A nanobody against a bacterial gamma-butyrobetaine hydroxylase-like domain

A tyrosine stood out at this binding site, its ring carried on a short strand between a glutamine and a lysine. The target was a bacterial protein containing a gamma-butyrobetaine hydroxylase-like N-terminal domain, and the binder was a nanobody. Nothing here was measured: the structures were computed, and every statement about binding was inferred from them.

Target sequence: MKSIMLFESELAIDWGANKTTTISYVRLRELCPCAMCSGETDALGNTYGGKKETPKKNLIITQYKGVGHYGLQFFFSDGHKDGIYTFELLKTL

Starting nanobody: QVQLVESGGGLVQPGRSLRLSCAASGYDGNILYMAWYRQAPGKQRELVASIWNISNTDYADSVKGRFTISRDNGKNTVYLQMNSLKPEDTAVYYCNVGGNDYWGQGTQVTVSS

Predicted starting complex, target first:
Amino acid sequence: MKSIMLFESELAIDWGANKTTTISYVRLRELCPCAMCSGETDALGNTYGGKKETPKKNLIITQYKGVGHYGLQFFFSDGHKDGIYTFELLKTL
Amino acid sequence: QVQLVESGGGLVQPGRSLRLSCAASGYDGNILYMAWYRQAPGKQRELVASIWNISNTDYADSVKGRFTISRDNGKNTVYLQMNSLKPEDTAVYYCNVGGNDYWGQGTQVTVSS
């Protein structure tokens, strides 16, 4: 990840080599990969738990930090912070 | 351990000014949201002012035009310039970062004739 830029309702990530991610905070929040949002998948492919919530349109990110050398953790204004977005995931968005 | 240290409070006469400061330490990430709250005796803590990213600010109606929130770029220090102080502004002032997760000891502001 070369850089991250935060706009009023969306972020942009420059990966270099003409690869960028641009995504709204609402959409990013909808796609949170944490167990509370997406559930947990067992070895047989069955998913348990998980709760999809519709984020508010005025959602912002209040903090972000790196996790190891492979991802980002975003802290949202609705109090959600449990999701770790891998760089590989972020590149697909 | 995350720490928030508020300073700059005091006893002042109505119409005077104070400048509050808050230093945040112990963070290993990028703080985008910083805010000032206040709590008067017998009242709930209320949002006074917030700053998001570099300069996206918002204010409680009761302080608009009198108070100004600001921060140093790239630093975890937030300020509150309080002009034209009124007795109704008397409270303990707290800063907060990343929403409601972290609170300091606060700094007392007393506006009295």

Residues are numbered sequentially along each chain, with no antibody numbering scheme. The tyrosine was the target's Tyr64, on the strand running from Thr62 to Lys65. The nanobody's CDR1 loop lay along this strand, with Asn30, Leu32 and Tyr33 making backbone hydrogen bonds and Asp28 forming a salt bridge to the target's Lys65. From CDR2, Trp52 rested against the target's Phe7, Glu8, Tyr25 and Ile60, while Asn53 bonded to the backbone of its Leu6. Each variant was built on the current lead, initially this starting design, and compared with it.

The Ile31Phe and Gly99Tyr mutant was predicted to bind less avidly than the current lead. These binder positions, in CDR1 and CDR3, had only grazed the target's Thr62. With an aromatic ring at each, no reliable pose emerged. Crowding near the strand was plausible, but neither mutation could be blamed individually.

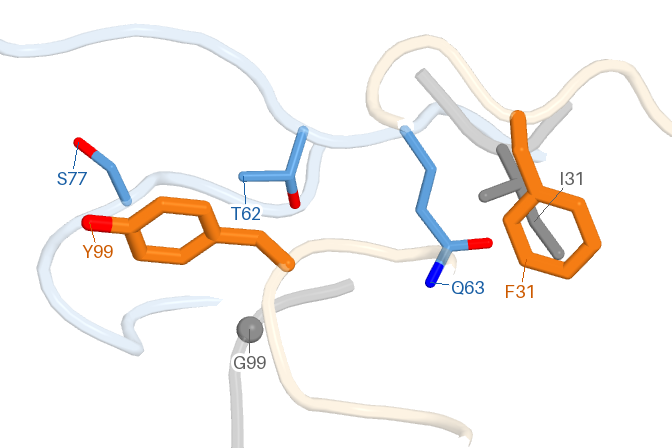
Ile31Phe and Gly99Tyr near Thr62, Gln63 and Ser77, with old side chains in gray, new ones in orange and target residues in blue. Each close-up shows one of several predicted models, with close polar atoms joined by dashes; a bond that most other predictions lack is treated as absent in the text.

Ile31Tyr with Leu32Ser underperformed the current lead in the predictions. Leu32 had nestled among the target's Leu6, Ile61, Thr62 and Tyr64, and serine offered far less surface to those neighbours. The variant could not be placed with confidence, so the cost may have come from that smaller side chain, the ring at 31, or both.

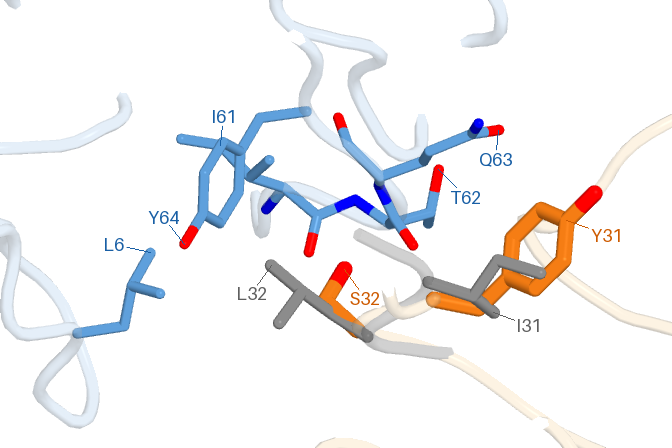
Ile31Tyr and Leu32Ser, laid onto the earlier pose, beside the target's Leu6 and Ile61 through Tyr64.

Following Asn30Leu and Trp52Phe, the target was expected to be bound less well. Asn30 had touched the target's Tyr64 and bonded to its backbone through both main chain and side chain, while Trp52 had bonded to the backbone of Ile61. Neither new side chain could donate a hydrogen bond, but without a dependable pose the cause stayed open.

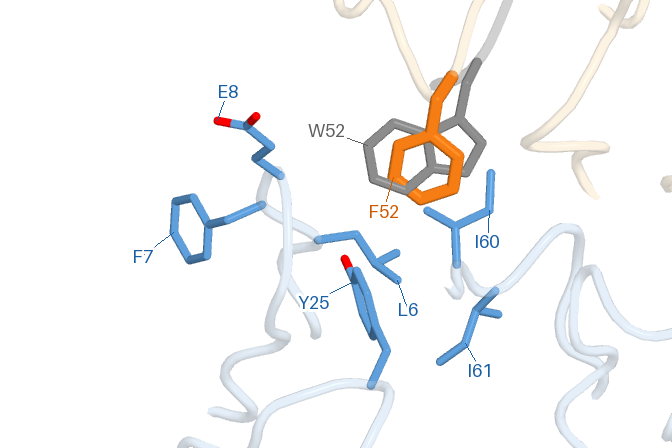
Trp52Phe beside the target's Phe7, Glu8, Tyr25, Ile60 and Ile61.

The modelled affinity of the Leu32Thr and Asn100His variant was higher, and it became the current lead. Thr32 retained the main-chain bond to the target's Thr62 and contact with Leu6 and Tyr64, adding hydrogen bonds to the backbone of Ile61 and Thr62. Threonine seemed well suited here, with a hydroxyl for the backbone and a methyl group for packing. In CDR3, where Asn100 had made no lasting contact, histidine bonded to the target's Gln63 and leaned on Phe75. The binder's Asp28 also gained a backbone hydrogen bond with Gln63. Either mutation could have supplied the improvement.

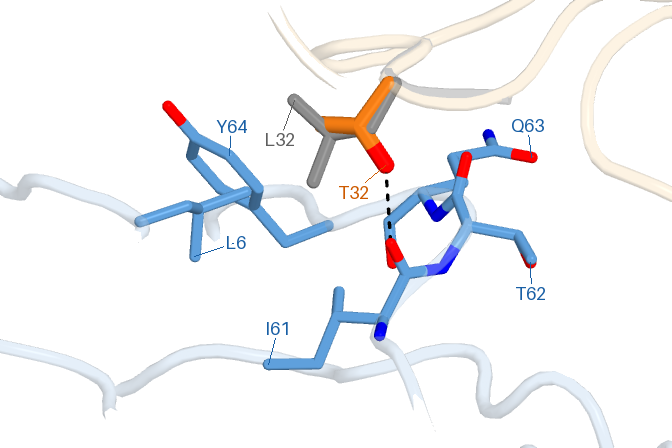
Leu32Thr beside the target's Leu6, Ile61, Thr62, Gln63 and Tyr64.

Under Trp52Phe alone, predicted affinity hardly moved, and the current lead was kept. Phenylalanine lost the tryptophan's contacts with the target's Phe7 and Glu8 and its bond to Ile61, but still covered Leu6, Tyr25 and Ile60, and the binder's Tyr33 now reached Ile60 too. An aromatic face on this patch apparently mattered more than the hydrogen bond. This cast suspicion on Asn30Leu in the earlier pair, although the background had since changed.

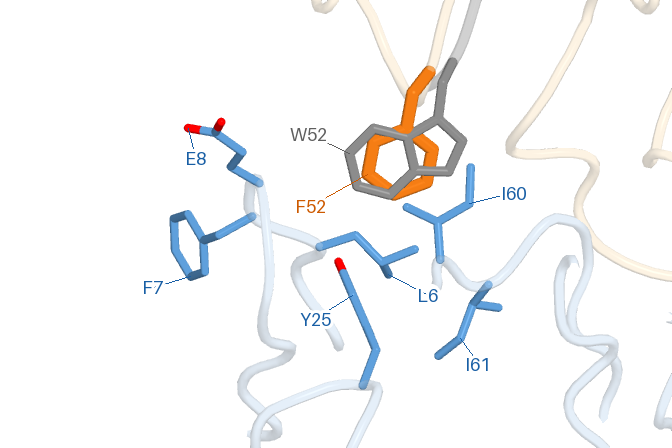
Trp52Phe among the target's Leu6, Phe7, Glu8, Tyr25, Ile60 and Ile61.

In the Gly29Glu variant, the computed hold on the target was much weaker. This CDR1 glycine had just brushed the target's Tyr64 and Lys65. Glutamate might have paired with the lysine, yet no convincing complex formed. A long acidic side chain may have fitted poorly beside the binder's Asp28, which already engaged that charge.

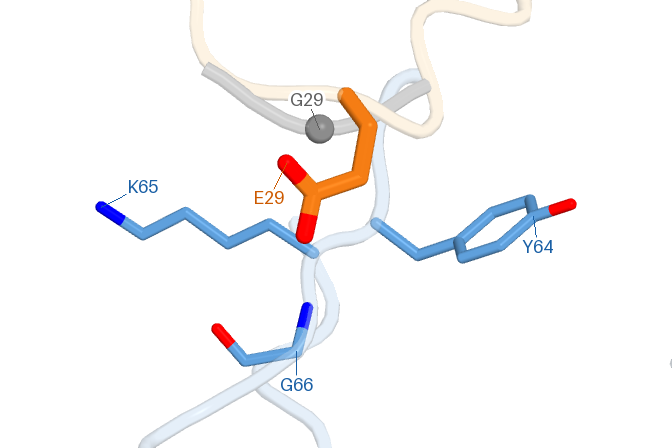
Gly29Glu, laid onto the earlier pose, near the target's Tyr64, Lys65 and Gly66.

The Gly29Ala and His100Asp mutant was predicted to bind far more avidly, and it took over as the current lead. Alanine settled against the target's Gln63 and Lys65, suggesting that a methyl group suited a spot where glutamate had not. Asp100 kept the hydrogen bond to Gln63 while giving up Phe75. The binder's Gly98 gained a backbone hydrogen bond with Gln63, and Asp28 lost its own. How the two mutations shared the gain was unresolved.

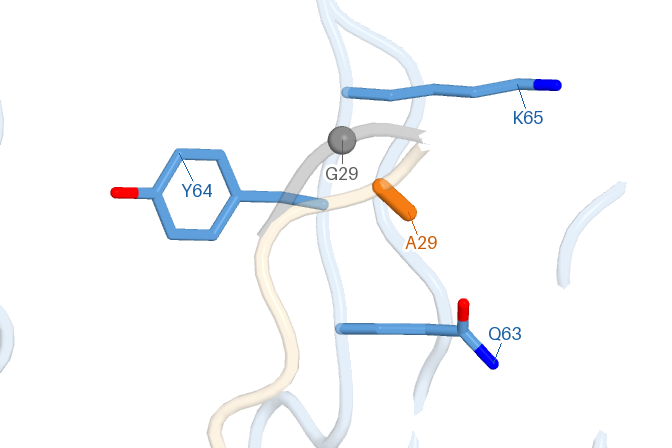
Gly29Ala beside the target's Gln63, Tyr64 and Lys65.

Asn30Asp fell far short of the current lead in the modelling. Aspartate preserved the main-chain bond and packing with the target's Tyr64, but lost the side-chain bond to its backbone. The two residues have almost the same shape, so the likely problem was chemical: a negative charge now sat near an aromatic ring and backbone oxygens it could not bond to.

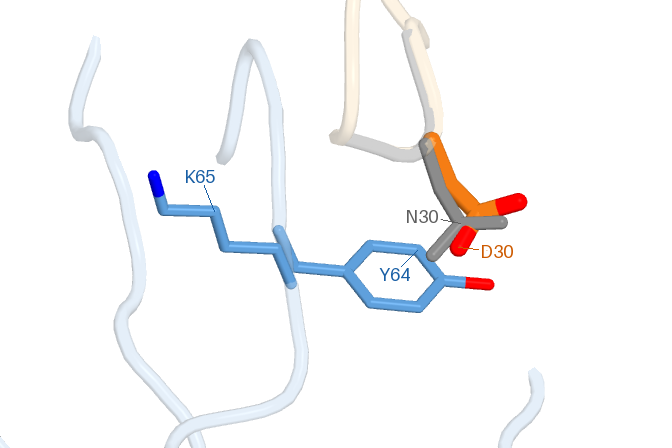
Asn30Asp beside the target's Tyr64 and Lys65.

With Trp52Asn, the target was expected to be bound far worse. Tryptophan had spanned the target's Leu6, Phe7, Glu8, Tyr25 and Ile60, whereas asparagine merely skimmed Phe7. The binder's Tyr33 and Ile54 picked up contacts with Ile60 and Phe7 respectively, but these apparently could not replace a broad ring on a largely hydrophobic patch.

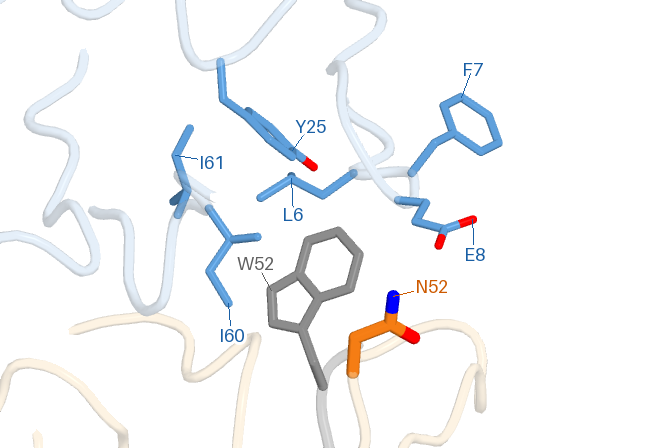
Trp52Asn facing the target's Leu6, Phe7, Glu8, Tyr25 and Ile60.

The computed affinity of the Asn53Pro variant was much lower. The bond from Asn53 to the backbone of the target's Leu6 could not be supplied by proline, which has no hydrogen bond donor and also restricts loop shape. The prediction settled on no trustworthy pose, leaving both explanations possible.

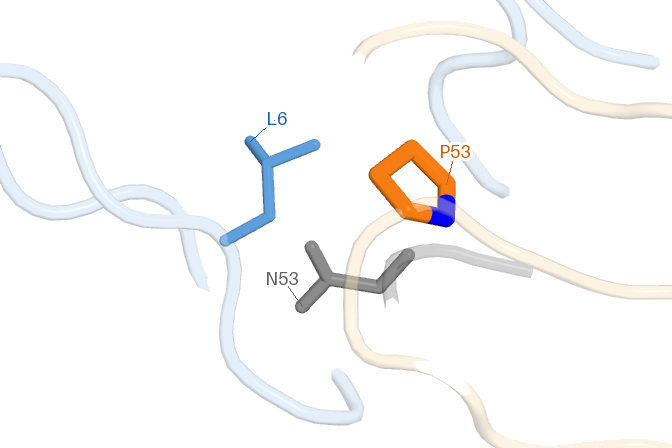
Asn53Pro, laid onto the earlier pose, near the target's Leu6.

Under Asn30Tyr and Trp52Ile, predicted affinity moved downward. Tyr30 kept the main-chain bond and packing with the target's Tyr64, without the side-chain bond. Ile52 reached only Ile60 of the patch that tryptophan had covered, while the binder's Thr32 gained contact with Thr62. The shrunken coverage suggested that hydrophobicity alone was insufficient at 52, though Tyr30 may have contributed.

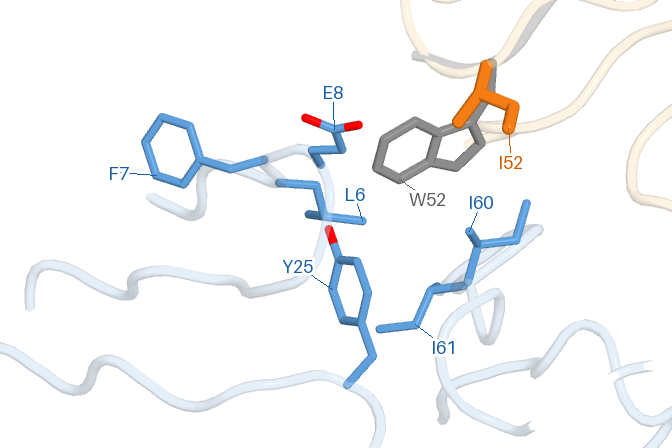
Trp52Ile facing the target's Leu6, Phe7, Tyr25, Ile60 and Ile61.

In the Tyr27Lys and Trp52Glu variant, the modelled hold was far weaker. Tyr27, in CDR1, had made only glancing contact with the target's Gln63, so suspicion fell mainly on position 52, where an acid replaced the ring next to the target's Glu8. No credible pose was available to support that inference.

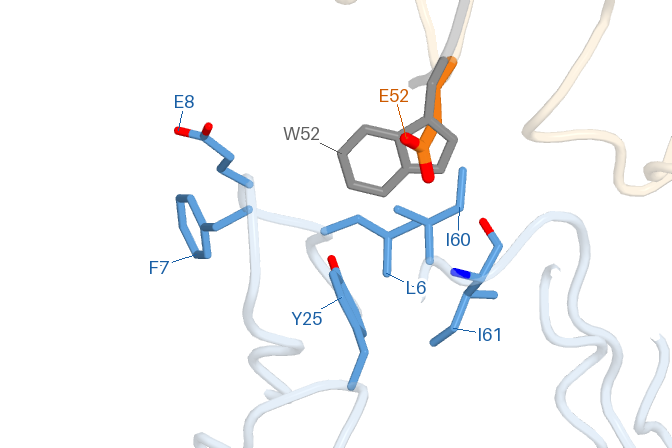
Trp52Glu, laid onto the earlier pose, near the target's Phe7, Glu8, Tyr25 and Ile60.

The Asn53Tyr and Gly99Thr mutant was predicted to bind much less avidly. Tyr53 lay against the target's Leu6 instead of bonding to its backbone, and Thr99 scarcely met Gln63. In CDR3, Gly98 lost its backbone hydrogen bonds with the target's Thr62 and Gln63, and Asp100 lost its bond to Gln63. A new salt bridge from the binder's Asp101 to Lys81, and contact from Tyr33 to Ile60, evidently did not compensate.

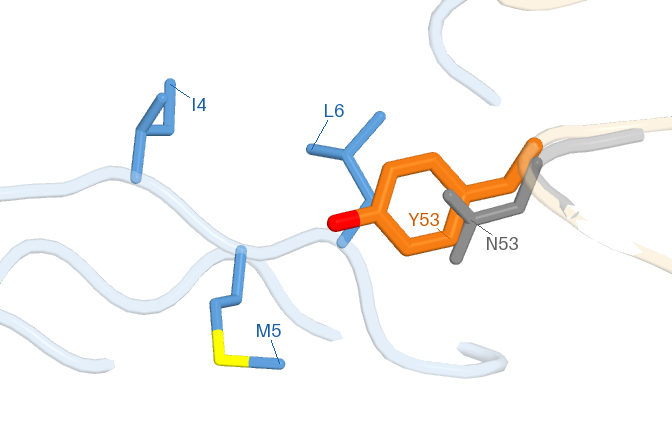
Asn53Tyr near the target's Ile4, Met5 and Leu6.

Asn30Val outperformed the current lead in the predictions and replaced it. Valine kept the main-chain bond and packing with the target's Tyr64 and, like aspartate, gave up the side-chain bond. That bond was therefore dispensable, which pointed to charge as aspartate's problem. The contacts did not explain the gain itself, though valine's preference for strand conformations may have helped.

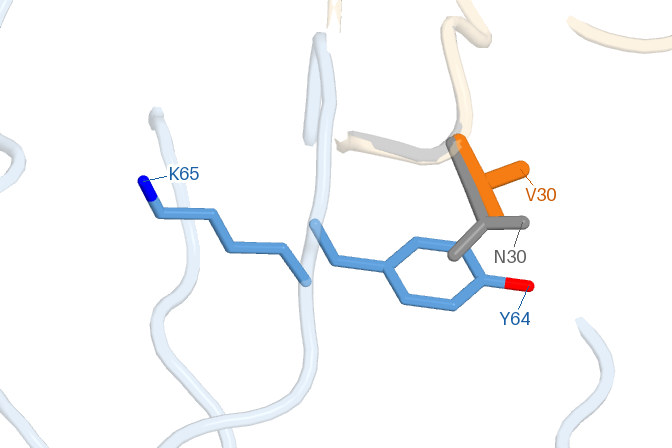
Asn30Val beside the target's Tyr64 and Lys65.

Following Asn53Phe and Gly99Thr, the target was expected to be bound far less well. Phenylalanine, like tyrosine, traded the bond to the target's Leu6 for packing. The same CDR3 bonds to Thr62 and Gln63 vanished, and the same contacts with Lys81 and Ile60 appeared. The shared Gly99Thr may have reshaped CDR3, but it was never separated from a ring at 53.

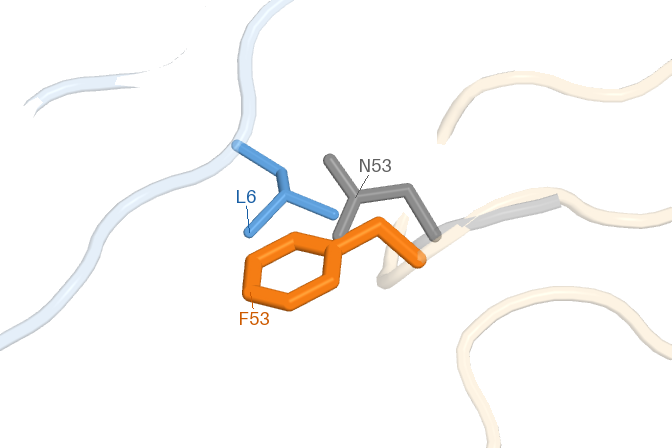
Asn53Phe beside the target's Leu6.

The modelled affinity of the Tyr27Ser and Gly98Asp variant was much lower. Ser27 lost the tyrosine's faint contact with the target's Gln63. Asp98 only skirted Thr62 and Ser77, without glycine's backbone hydrogen bonds. The binder's Thr32 gained contact with Thr62, but Ala29 and Asp100 let go of Gln63, and the salt bridge from Asp28 to Lys65 broke. The disturbance spread across both mutated loops, so either change could have caused it.

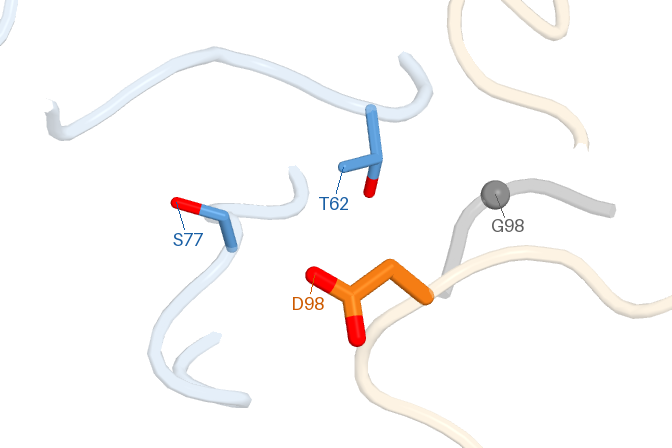
Gly98Asp near the target's Thr62 and Ser77, with the old binder laid onto the new pose.

Under Asp28Phe and Thr32Ser, computed affinity dropped sharply. Phenylalanine hardly reached the target's Lys65 and could form no salt bridge. Ser32 kept the bonds to the backbone of Ile61 and Thr62 and added one to Gln63, but no longer touched Leu6 or Tyr64. An extra hydrogen bond thus seemed to count for less than the combined loss of charge pairing and packing.

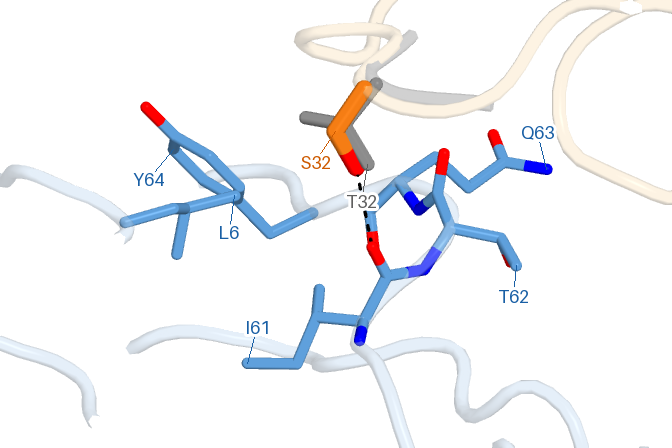
Thr32Ser beside the target's Leu6 and Ile61 through Tyr64.

In the Gly98Met variant, the predicted hold was far weaker. Methionine lost glycine's backbone hydrogen bonds with the target's Thr62 and Gln63, and Asp100 again released Gln63. New packing from the binder's Thr32, Tyr33 and Val97 did not make up the difference. As with aspartate, a side chain at 98 probably kept CDR3 from approaching the strand closely.

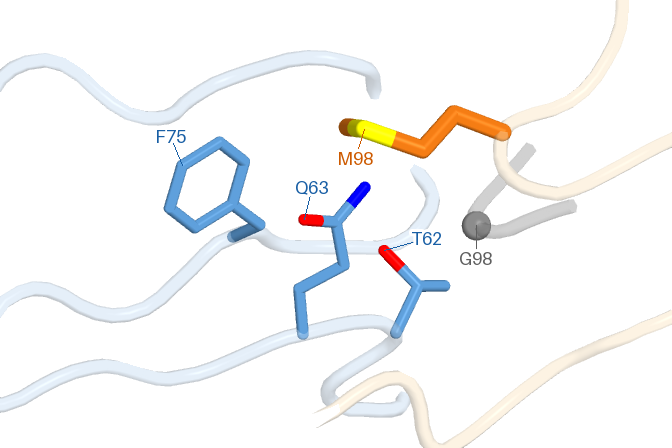
Gly98Met near the target's Thr62, Gln63 and Phe75, with the old binder laid onto the new pose.

The best design overall carried Gly29Ala, Asn30Val, Leu32Thr and Asn100Asp. It was predicted to bind far better than the starting nanobody, with moderate confidence in the modelled interface.

Final nanobody: QVQLVESGGGLVQPGRSLRLSCAASGYDAVITYMAWYRQAPGKQRELVASIWNISNTDYADSVKGRFTISRDNGKNTVYLQMNSLKPEDTAVYYCNVGGDDYWGQGTQVTVSS

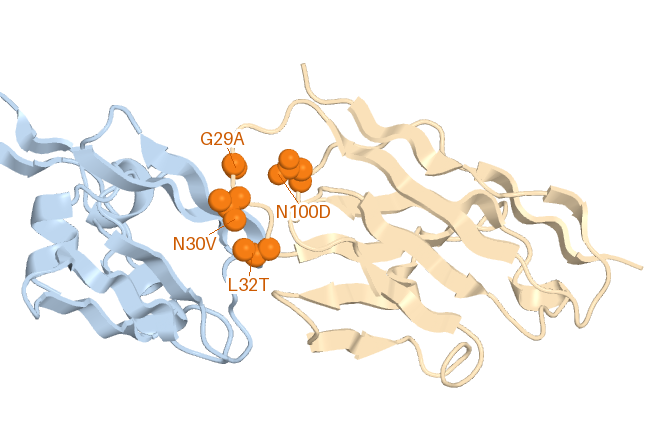
The final complex, with the target in pale blue, the binder in pale orange and side chains that differ from the start as orange spheres.

The predictions favored a binder that paired its CDR1 backbone with the target's Thr62 and Tyr64 and lined that strand with small side chains: alanine at 29, valine at 30 and threonine at 32. They favored an aromatic ring at 52 over the target's Leu6, Tyr25 and Ile60, and glycine at 98 to bring CDR3 against Thr62 and Gln63. With less direct evidence, they supported aspartate at 28 for Lys65, asparagine at 53 for the Leu6 backbone and a hydrogen-bonding partner at 100 for Gln63. They disfavored acids at 29 and 30, non-aromatic residues at 52, proline at 53 and side chains at 98. Rings at 31 or 53, serine at 32 and larger residues at 99 also fared poorly, though only ever alongside another mutation.